# Mutations in a minibinder directed at a GFA family protein

The starting design was a 70-residue helical minibinder, modelled against a loop-rich surface of a GFA family protein from Xanthomonadaceae.

Target sequence: MQANPTAATPLVATCHCGGTRIEVAVPPPELTACNCSFCSKRGGLWTYYPRDQVVVHATLHRASYSSDRMQHVHYHCARCGCSTHSDLLCSWTEDGPDFSQPRVCVNARLFDGLDLSALPVVELDGRNEW

Starting binder sequence: QSILEEFEEDAKELLEENLDSHERKAALAVLLRKYIKRMKREGVSKEEIKELVKEMIRIFKRMWREYKNQ

Computed backbone of the complex, before any changes:
């Protein structure tokens, strides 16, 4: 009797205390390191997904930050302090922003069992160019 | 007043808000959406809209460089 293999376990990100759990359909193809004040002070290493490829299961201690403009929502775990994910209004293309393609940004440092050193890193100079 | 001159006025107000870089890029995206919607309603071709958006981004980045050096 031939058993079908079980579908691969989704890649899972958790904050330190486990209060936030995020599942993604595929491993990140690349990581983004931004040096702007906000990103550098949060210490994140970012990856971007279409919303339909990310499921946020546990949000026991989720808190949020938005600027006065309320354009993006950035989440963190209020218990352990980890920056976890963000809801972004659009994607960016060489032709400008695409609002038909909103994104979820995930802090890839939270992925369990992912070797981040094996992934390409895109450096963004947010401090000087934006 | 041309559309690019109107954009420059809006961009100047945005730069004066002292947003961080992440939020400034998001605010520019929303500002560009305003102009894209207007250009579509006015019948501007898709290709010309793309070229104008690229020009607006280039203008904004130049204005930001000048603003931050003051």
């Amino acid at each position: 009797m031939q058993a079908n293999p079980t579908a691969a376990t989704p890649l899972v990100a958790t904050c330190h205390c486990g209060g936030t759990r995020i599942e993604v359909a595929v491993p990140p193809p690349e990581l983004t390191a931004c040096n702007c004040s906000f990103c550098s002070k949060r210490g994140g290493l970012w990856t971007y997904y279409p919303r339909d490829q990310v499921v946020v299961h546990a949000t026991l201690h989720r808190a949020s930050y938005s600027s006065d403009r309320m354009q993006h929502v950035h989440y963190h775990c209020a218990r352990c302090g980890c920056s976890t994910h963000s809801d972004l209004l659009c994607s960016w293309t060489e032709d400008g922003p695409d609002f038909s393609q909103p994104r979820v940004c995930v802090n890839a440092r939270l992925f369990d069992g992912l070797d981040l050193s094996a992934l390409p890193v895109v450096e963004l100079d947010g401090r000087n160019e934006w | 007043q041309s559309i690019l001159e109107e954009f420059e006025e809006d961009a100047k107000e945005l730069l004066e808000e002292n947003l961080d870089s992440h939020e400034r890029k998001a605010a520019l995206a929303v500002l560009l959406r305003k102009y894209i919607k207007r250009m579509k309603r006015e019948g501007v071709s898709k290709e010309e809209i793309k070229e104008l958006v690229k020009e607006m981004i280039r203008i904004f980045k130049r204005m930001w460089r000048e603003y931050k050096n003051q």

All structures were computed, and every binding outcome is a prediction drawn from them, not a measurement.

Binder helix 2 supplied most of the interface. S21, R24 and K25 met target W130, while A29, L32 and R33 covered a patch formed by target W92, P97 and F99. E17 in helix 1 formed a salt bridge with target R69. In helix 3, K50 and K54 paired with target D95, and K61 and W64 rested against target W130.

Each variant was built on and compared with the template, meaning the best design at that point. Residues belong to the binder unless labelled as the target's.

## A29I

Put simply, A29I was predicted to make the binder hold the target more tightly. In helix 2, alanine had touched target W92, P97 and F99. Isoleucine kept both aromatic partners and exchanged target P97 for C90. The larger, branched side chain probably filled this hydrophobic patch more completely. The variant became the template.

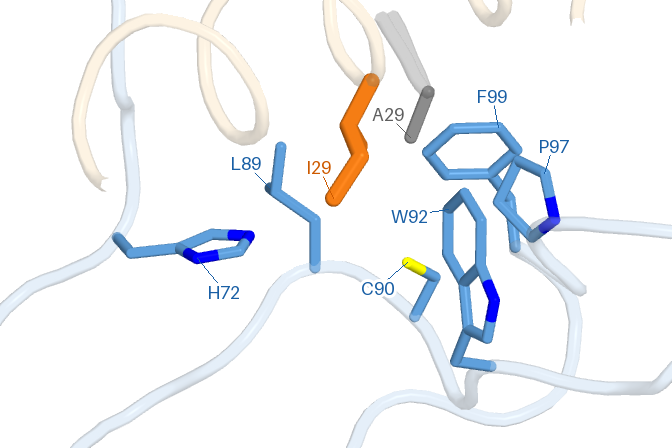
A29I near target C90, W92, P97 and F99, with the old side chain in gray, the new one in orange and target residues in blue. Each close-up shows one of several predicted models, with close polar atoms joined by dashes; the discussion ignores those that don't recur across predictions.

## I29F

In the modelled complex, the I29F variant bound far less favorably than the template. Phenylalanine retained target C90 and W92 and reached target M70 and P97, but lost target F99. Binder I57 also parted from target W92. The rigid ring may have been too bulky to fit without disturbing its neighbors, and I29 was kept.

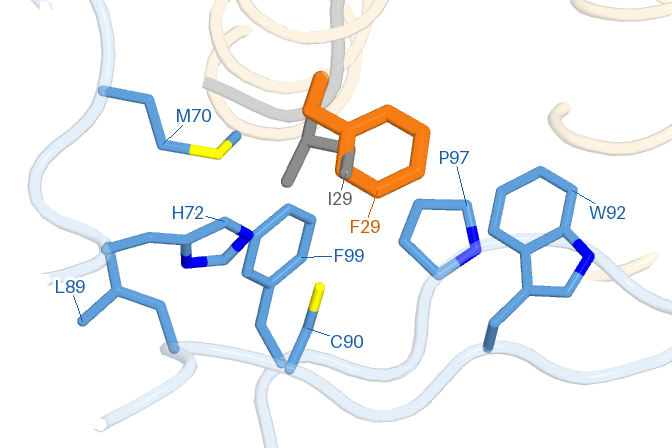
I29F among target M70, C90, W92, P97 and F99.

## K25F

For K25F, predicted binding was about unchanged. Both side chains lay against target W92 and W130 from helix 2. Elsewhere, I57 gained contact with target W130, while S21 lost it and I29 lost target W92. The hydrocarbon stem of lysine may already have supplied much of the packing that a ring could offer. The template stayed as it was.

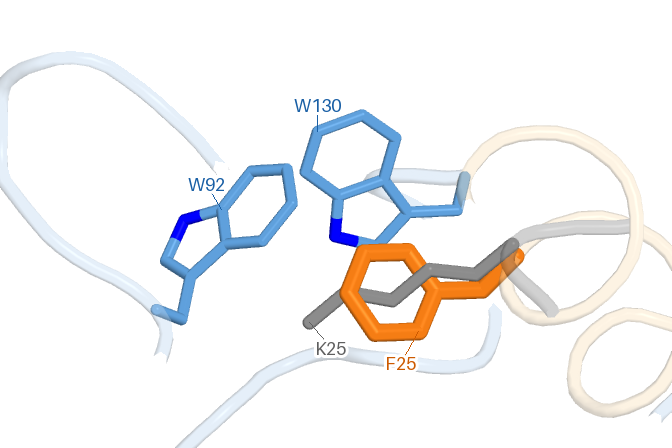
K25F beside target W92 and W130.

## S21T

S21T was predicted to disfavor complex formation. Near the start of helix 2, threonine preserved serine's hydrogen bond to the backbone of target G126 but touched target C36 in place of R127. R24 stopped packing against target W130, and K61 lost its salt bridge with target E129. The added methyl group may have nudged this end of the interface out of position. Serine was retained.

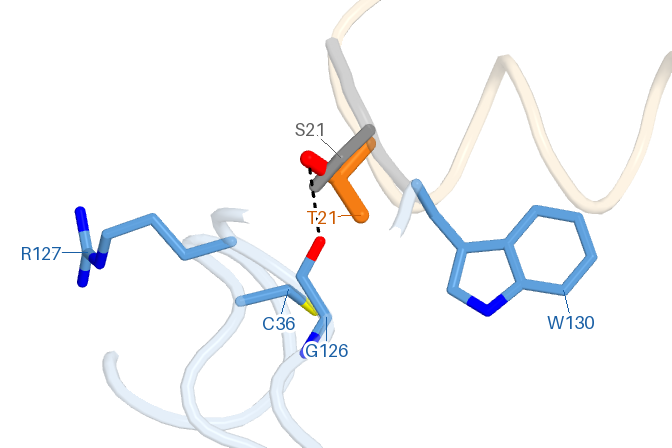
S21T with target C36, G126, R127 and W130.

## E23Y/R24H/A27L/I29R

Together, E23Y/R24H/A27L/I29R was expected to make the binder hold far less tightly, and the set was dropped. In the template, these helix 2 positions had provided hydrogen bonds to target Y65 and the W130 backbone, contact with target R69, and packing in the hydrophobic patch. The variant could not be placed reliably, so its contacts were unknown. Burying a charge at position 29 was one plausible cost, although no mutation could be singled out.

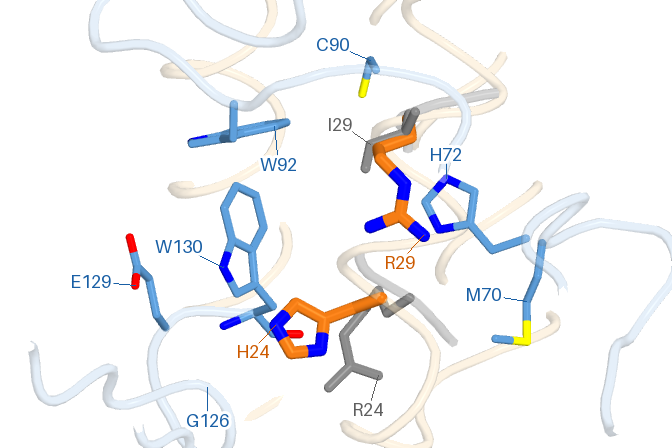
I29R and R24H near target C90, W92 and W130, with the variant laid onto the template's pose.

## L19F/E23T/I36F/K54A

When modelled with the target, the L19F/E23T/I36F/K54A variant bound less favorably than the template. The phenylalanines at loop position 19 and helix 2 position 36 kept the existing partners, target R69 and F99 respectively. T23 lost the hydrogen bond to target Y65 and only grazed target M70, while A54 gave up the salt bridge with target D95. These polar losses may have outweighed a new hydrogen bond from D20 to target S37. The set was not adopted.

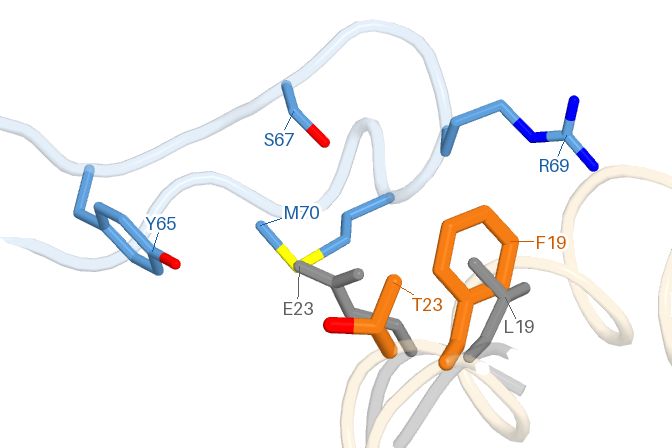
E23T and L19F near target Y65, S67, R69 and M70.

## R24K

The computed call for R24K was weakened binding. Arginine in helix 2 had both lain against target W130 and hydrogen-bonded to its backbone, whereas lysine found no lasting partner. Because the charge was conserved, the loss suggested a need for arginine's reach and its flat guanidinium group. R24 stayed.

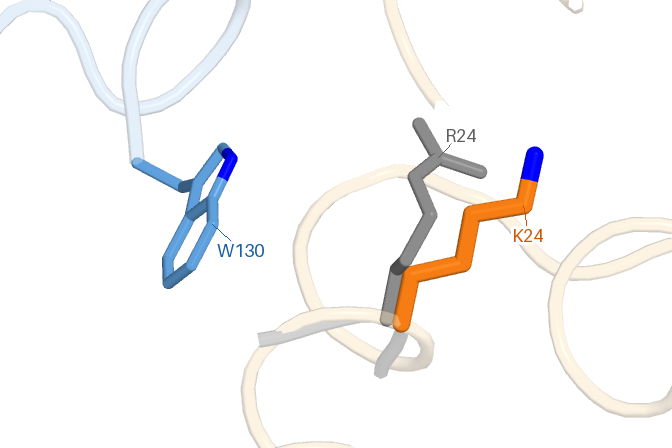
R24K next to target W130.

## E23F/K25R/R33Q/K54Q

E23F/K25R/R33Q/K54Q was predicted to disfavor complex formation strongly. F23 touched target Y65 but could not hydrogen-bond to it, and Q54 replaced the salt bridge to target D95 with a neutral hydrogen bond. R25 and Q33 kept their predecessors' aromatic partners, while S21 lost its bond to target G126. Removing the charged groups at 23 and 54 may have contributed, but the contacts did not readily explain so large a decline. None of the mutations was kept.

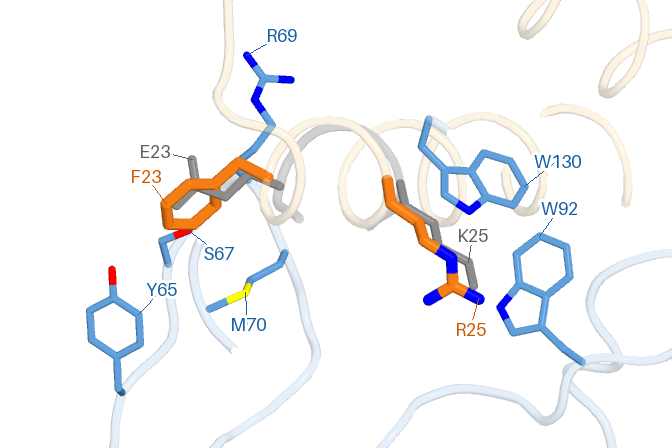
E23F and K25R with target Y65, M70, W92 and W130.

## R24F/L32N/K54L/K61R

In short, R24F/L32N/K54L/K61R greatly loosened the binder's predicted hold, and it was set aside. No dependable arrangement of the complex emerged. The mutations removed the arginine that bonded to target W130 and the lysine that paired with target D95, put a polar group where leucine had met target P97, and altered the partner of target E129. Any of these changes could have contributed.

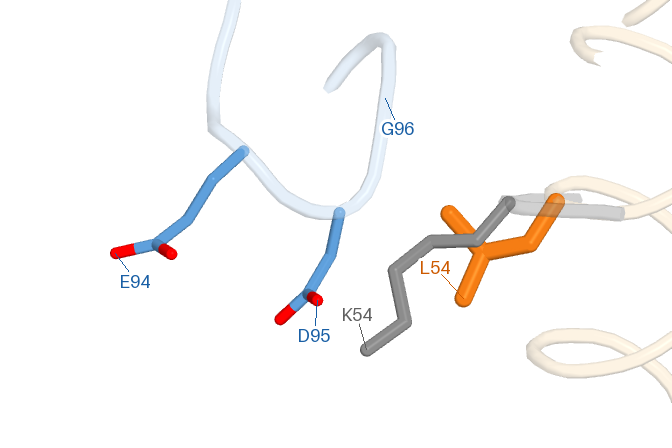
K54L near target E94, D95 and G96.

## R24I/K25R/L32M/K61I

In the computed complex, the R24I/K25R/L32M/K61I variant bound much less favorably than the template. I24 lost arginine's grip on target W130, and I61 in helix 3 lost the salt bridge to target E129. R25 gained hydrogen bonds to the backbone of target G126 and E129, and M32 added contact with target W92, but these apparently did not compensate. The result was consistent with a need for R24, and the template was retained.

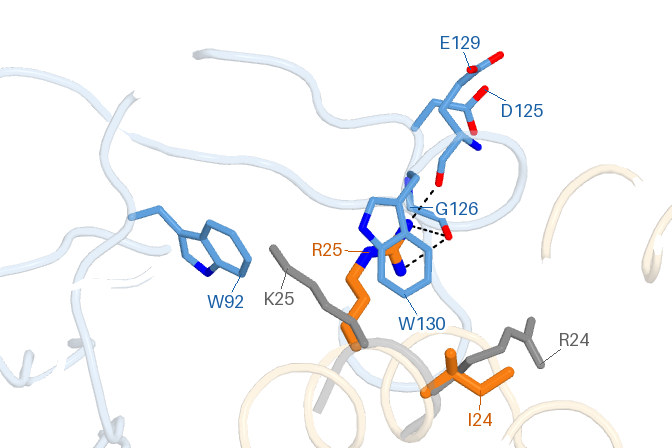
K25R and R24I beside target W92, G126, E129 and W130.

## H22V/A26Y/A27Q/R33D

For H22V/A26Y/A27Q/R33D, all in helix 2, the prediction was weaker binding. V22 lost histidine's contacts with target F38 and M70, and Y26 reached target H72, H74 and L88 instead of M70. Q27 traded contact with target R69 for a bond to the target S67 backbone, while D33 stayed against target F99. The unmutated R24 lost its hold on target W130, suggesting that the helix had shifted. The set was discarded.

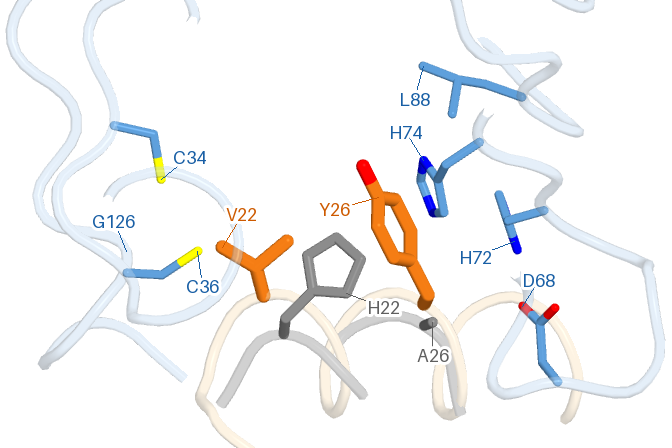
H22V and A26Y among target C36, H72, H74, L88 and G126.

## V53R

V53R was computed to disfavor complex formation. Valine in helix 3 had only brushed target D95 and P97. Arginine hydrogen-bonded to both backbones and lay along target G96, but I29 lost target C90 and I57 lost target W92. New polar contacts at the edge seemed to come at the expense of central hydrophobic packing. Valine was kept.

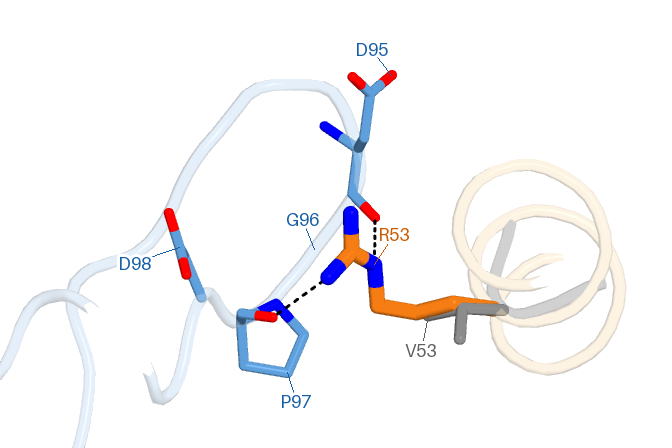
V53R alongside target D95, G96, P97 and D98.

## E17R/L19I/R24V/I29A

E17R/L19I/R24V/I29A was expected to make the binder stick far less tightly. Reversing the charge at 17 removed the salt bridge with target R69, and I19 also lost touch with that arginine. V24 still met target W130 but without the hydrogen bond, and A29 no longer reached target C90. Several anchors thus appeared to weaken at once, and the variant was not carried forward.

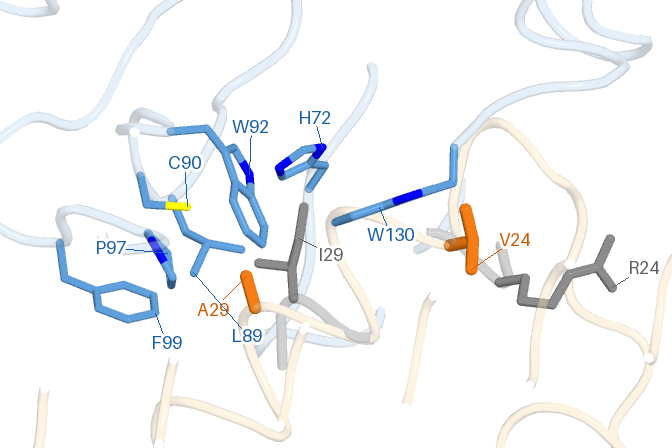
I29A and R24V near target C90, W92, F99 and W130.

## S21T/V30H/K50Y/K54Y

As modelled, the S21T/V30H/K50Y/K54Y variant bound far less favorably than the template and was rejected. Its position on the target was too uncertain to assign contacts. V30 had touched target Q71, and both lysines had met target D95, K54 through a salt bridge. Losing positive charge beside that aspartate may have compounded the penalty seen for S21T alone.

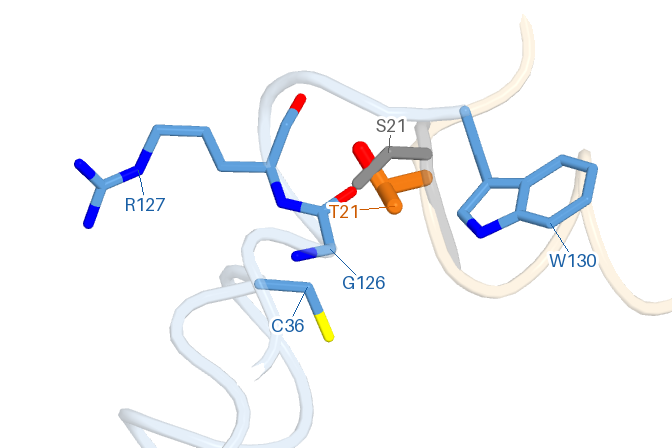
S21T near target C36, G126, R127 and W130, with the variant superimposed on the template's pose.

## H22Y/K25F/K54R/K68R

The computed call for H22Y/K25F/K54R/K68R was improved binding. Y22 kept histidine's contacts with target C36 and F38 and lost target M70. It added a hydrogen bond to target H74 and, through its backbone, another to target S37. F25 remained against target W92 and W130, and R54 preserved the salt bridge with target D95. Near the end of helix 3, where lysine had scarcely reached target N128, R68 bonded to both its side chain and its backbone.

D20 and S21 also gained bonds to target S37, although S21 released target G126. The richer hydrogen bonding plausibly explained the gain, but no single mutation could be credited, and K25F alone had been neutral. This variant became the template.

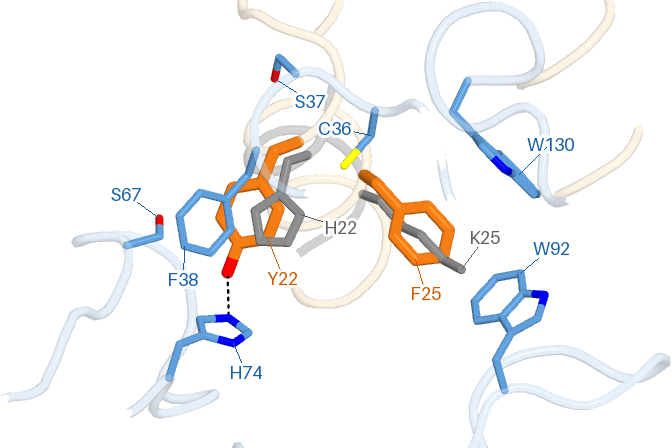
H22Y and K25F with target C36, S37, F38, H74, W92 and W130.

## L28E

L28E was predicted to work against complex formation. Leucine in helix 2 had rested on target W130, whereas glutamate made no stable target contact. I57 and F60 also lost that tryptophan, and I57 lost target W92 as well. A carboxylate probably disrupted the nonpolar cluster that helices 2 and 3 formed around these rings. L28 was retained.

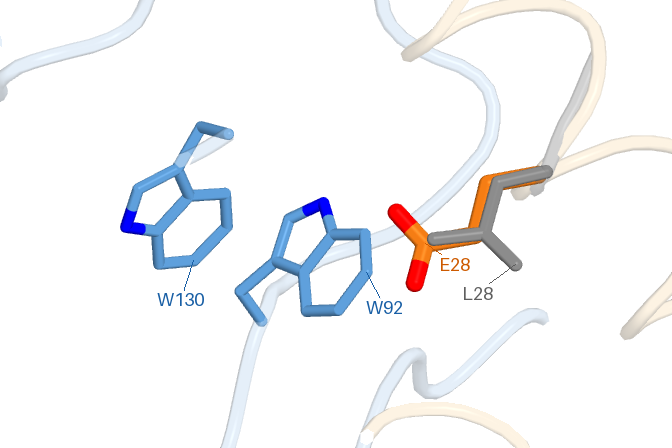
L28E beside target W92 and W130.

## A26M

Put simply, A26M left the binder's predicted hold about as it was. Methionine in helix 2 kept alanine's contact with target M70 and extended to target H72. The site appeared to have room for a longer, flexible side chain without rewarding it, and the mutation was not adopted.

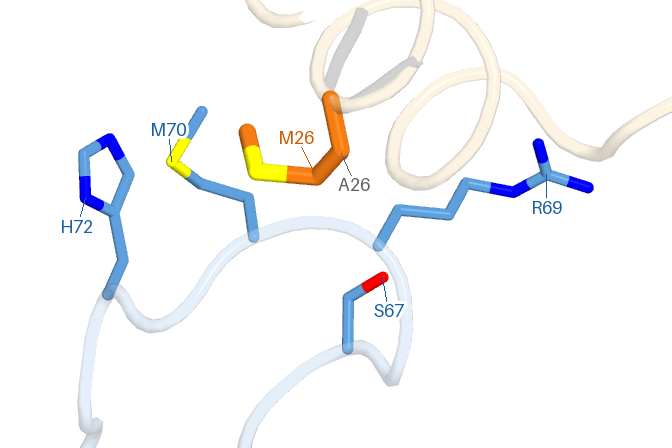
A26M near target S67, R69, M70 and H72.

## The final design: H22Y/K25F/A29I/K54R/K68R

The best design overall combined A29I with H22Y/K25F/K54R/K68R. It was predicted to bind better than the starting design, and its interface was modelled with confidence.

Final binder sequence: QSILEEFEEDAKELLEENLDSYERFAALIVLLRKYIKRMKREGVSKEEIKELVREMIRIFKRMWREYRNQ

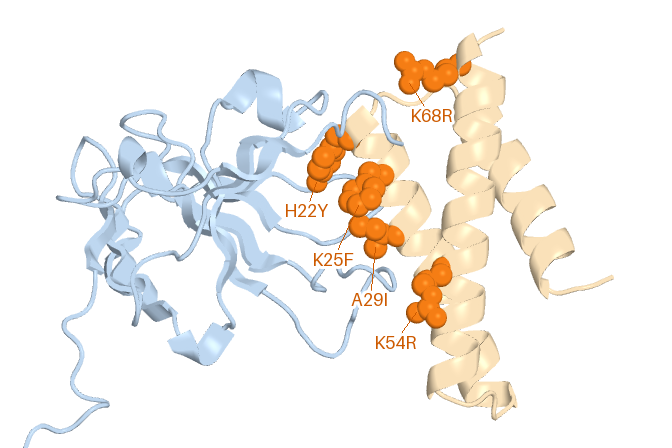
The whole final complex, with the target in pale blue, the binder in pale orange and side chains that differ from the start as orange spheres.

## What the predictions favored for this target

The predictions favored a nonpolar surface against target M70, W92, P97, F99 and W130, supplied by binder F25, L28, I29 and L32 in helix 2 and I57, F60 and W64 in helix 3. Position 29 called for a medium-sized aliphatic residue, since isoleucine outperformed alanine and far outperformed phenylalanine. Position 28 preferred leucine to glutamate. Positions 25 and 26 were more tolerant, accepting lysine or phenylalanine and alanine or methionine, respectively.

Around this center, the models favored specific polar anchors. Arginine at 24 held target W130 in a way that even lysine did not, and serine suited position 21 better than threonine. The best design also placed glutamates at 17 and 23 near target R69, a positive residue at 54 against target D95, tyrosine at 22 toward target H74, and arginine at 68 against target N128. These latter preferences were less certain, because those positions changed only in combination.

The changes to avoid were excess bulk or charge in the hydrophobic center at 29 and 28, replacement of R24, arginine at 53, and removal of several polar anchors together. Added contacts did not improve predicted binding when they came with the loss of R24's hold on target W130 or of I57's packing against target W92.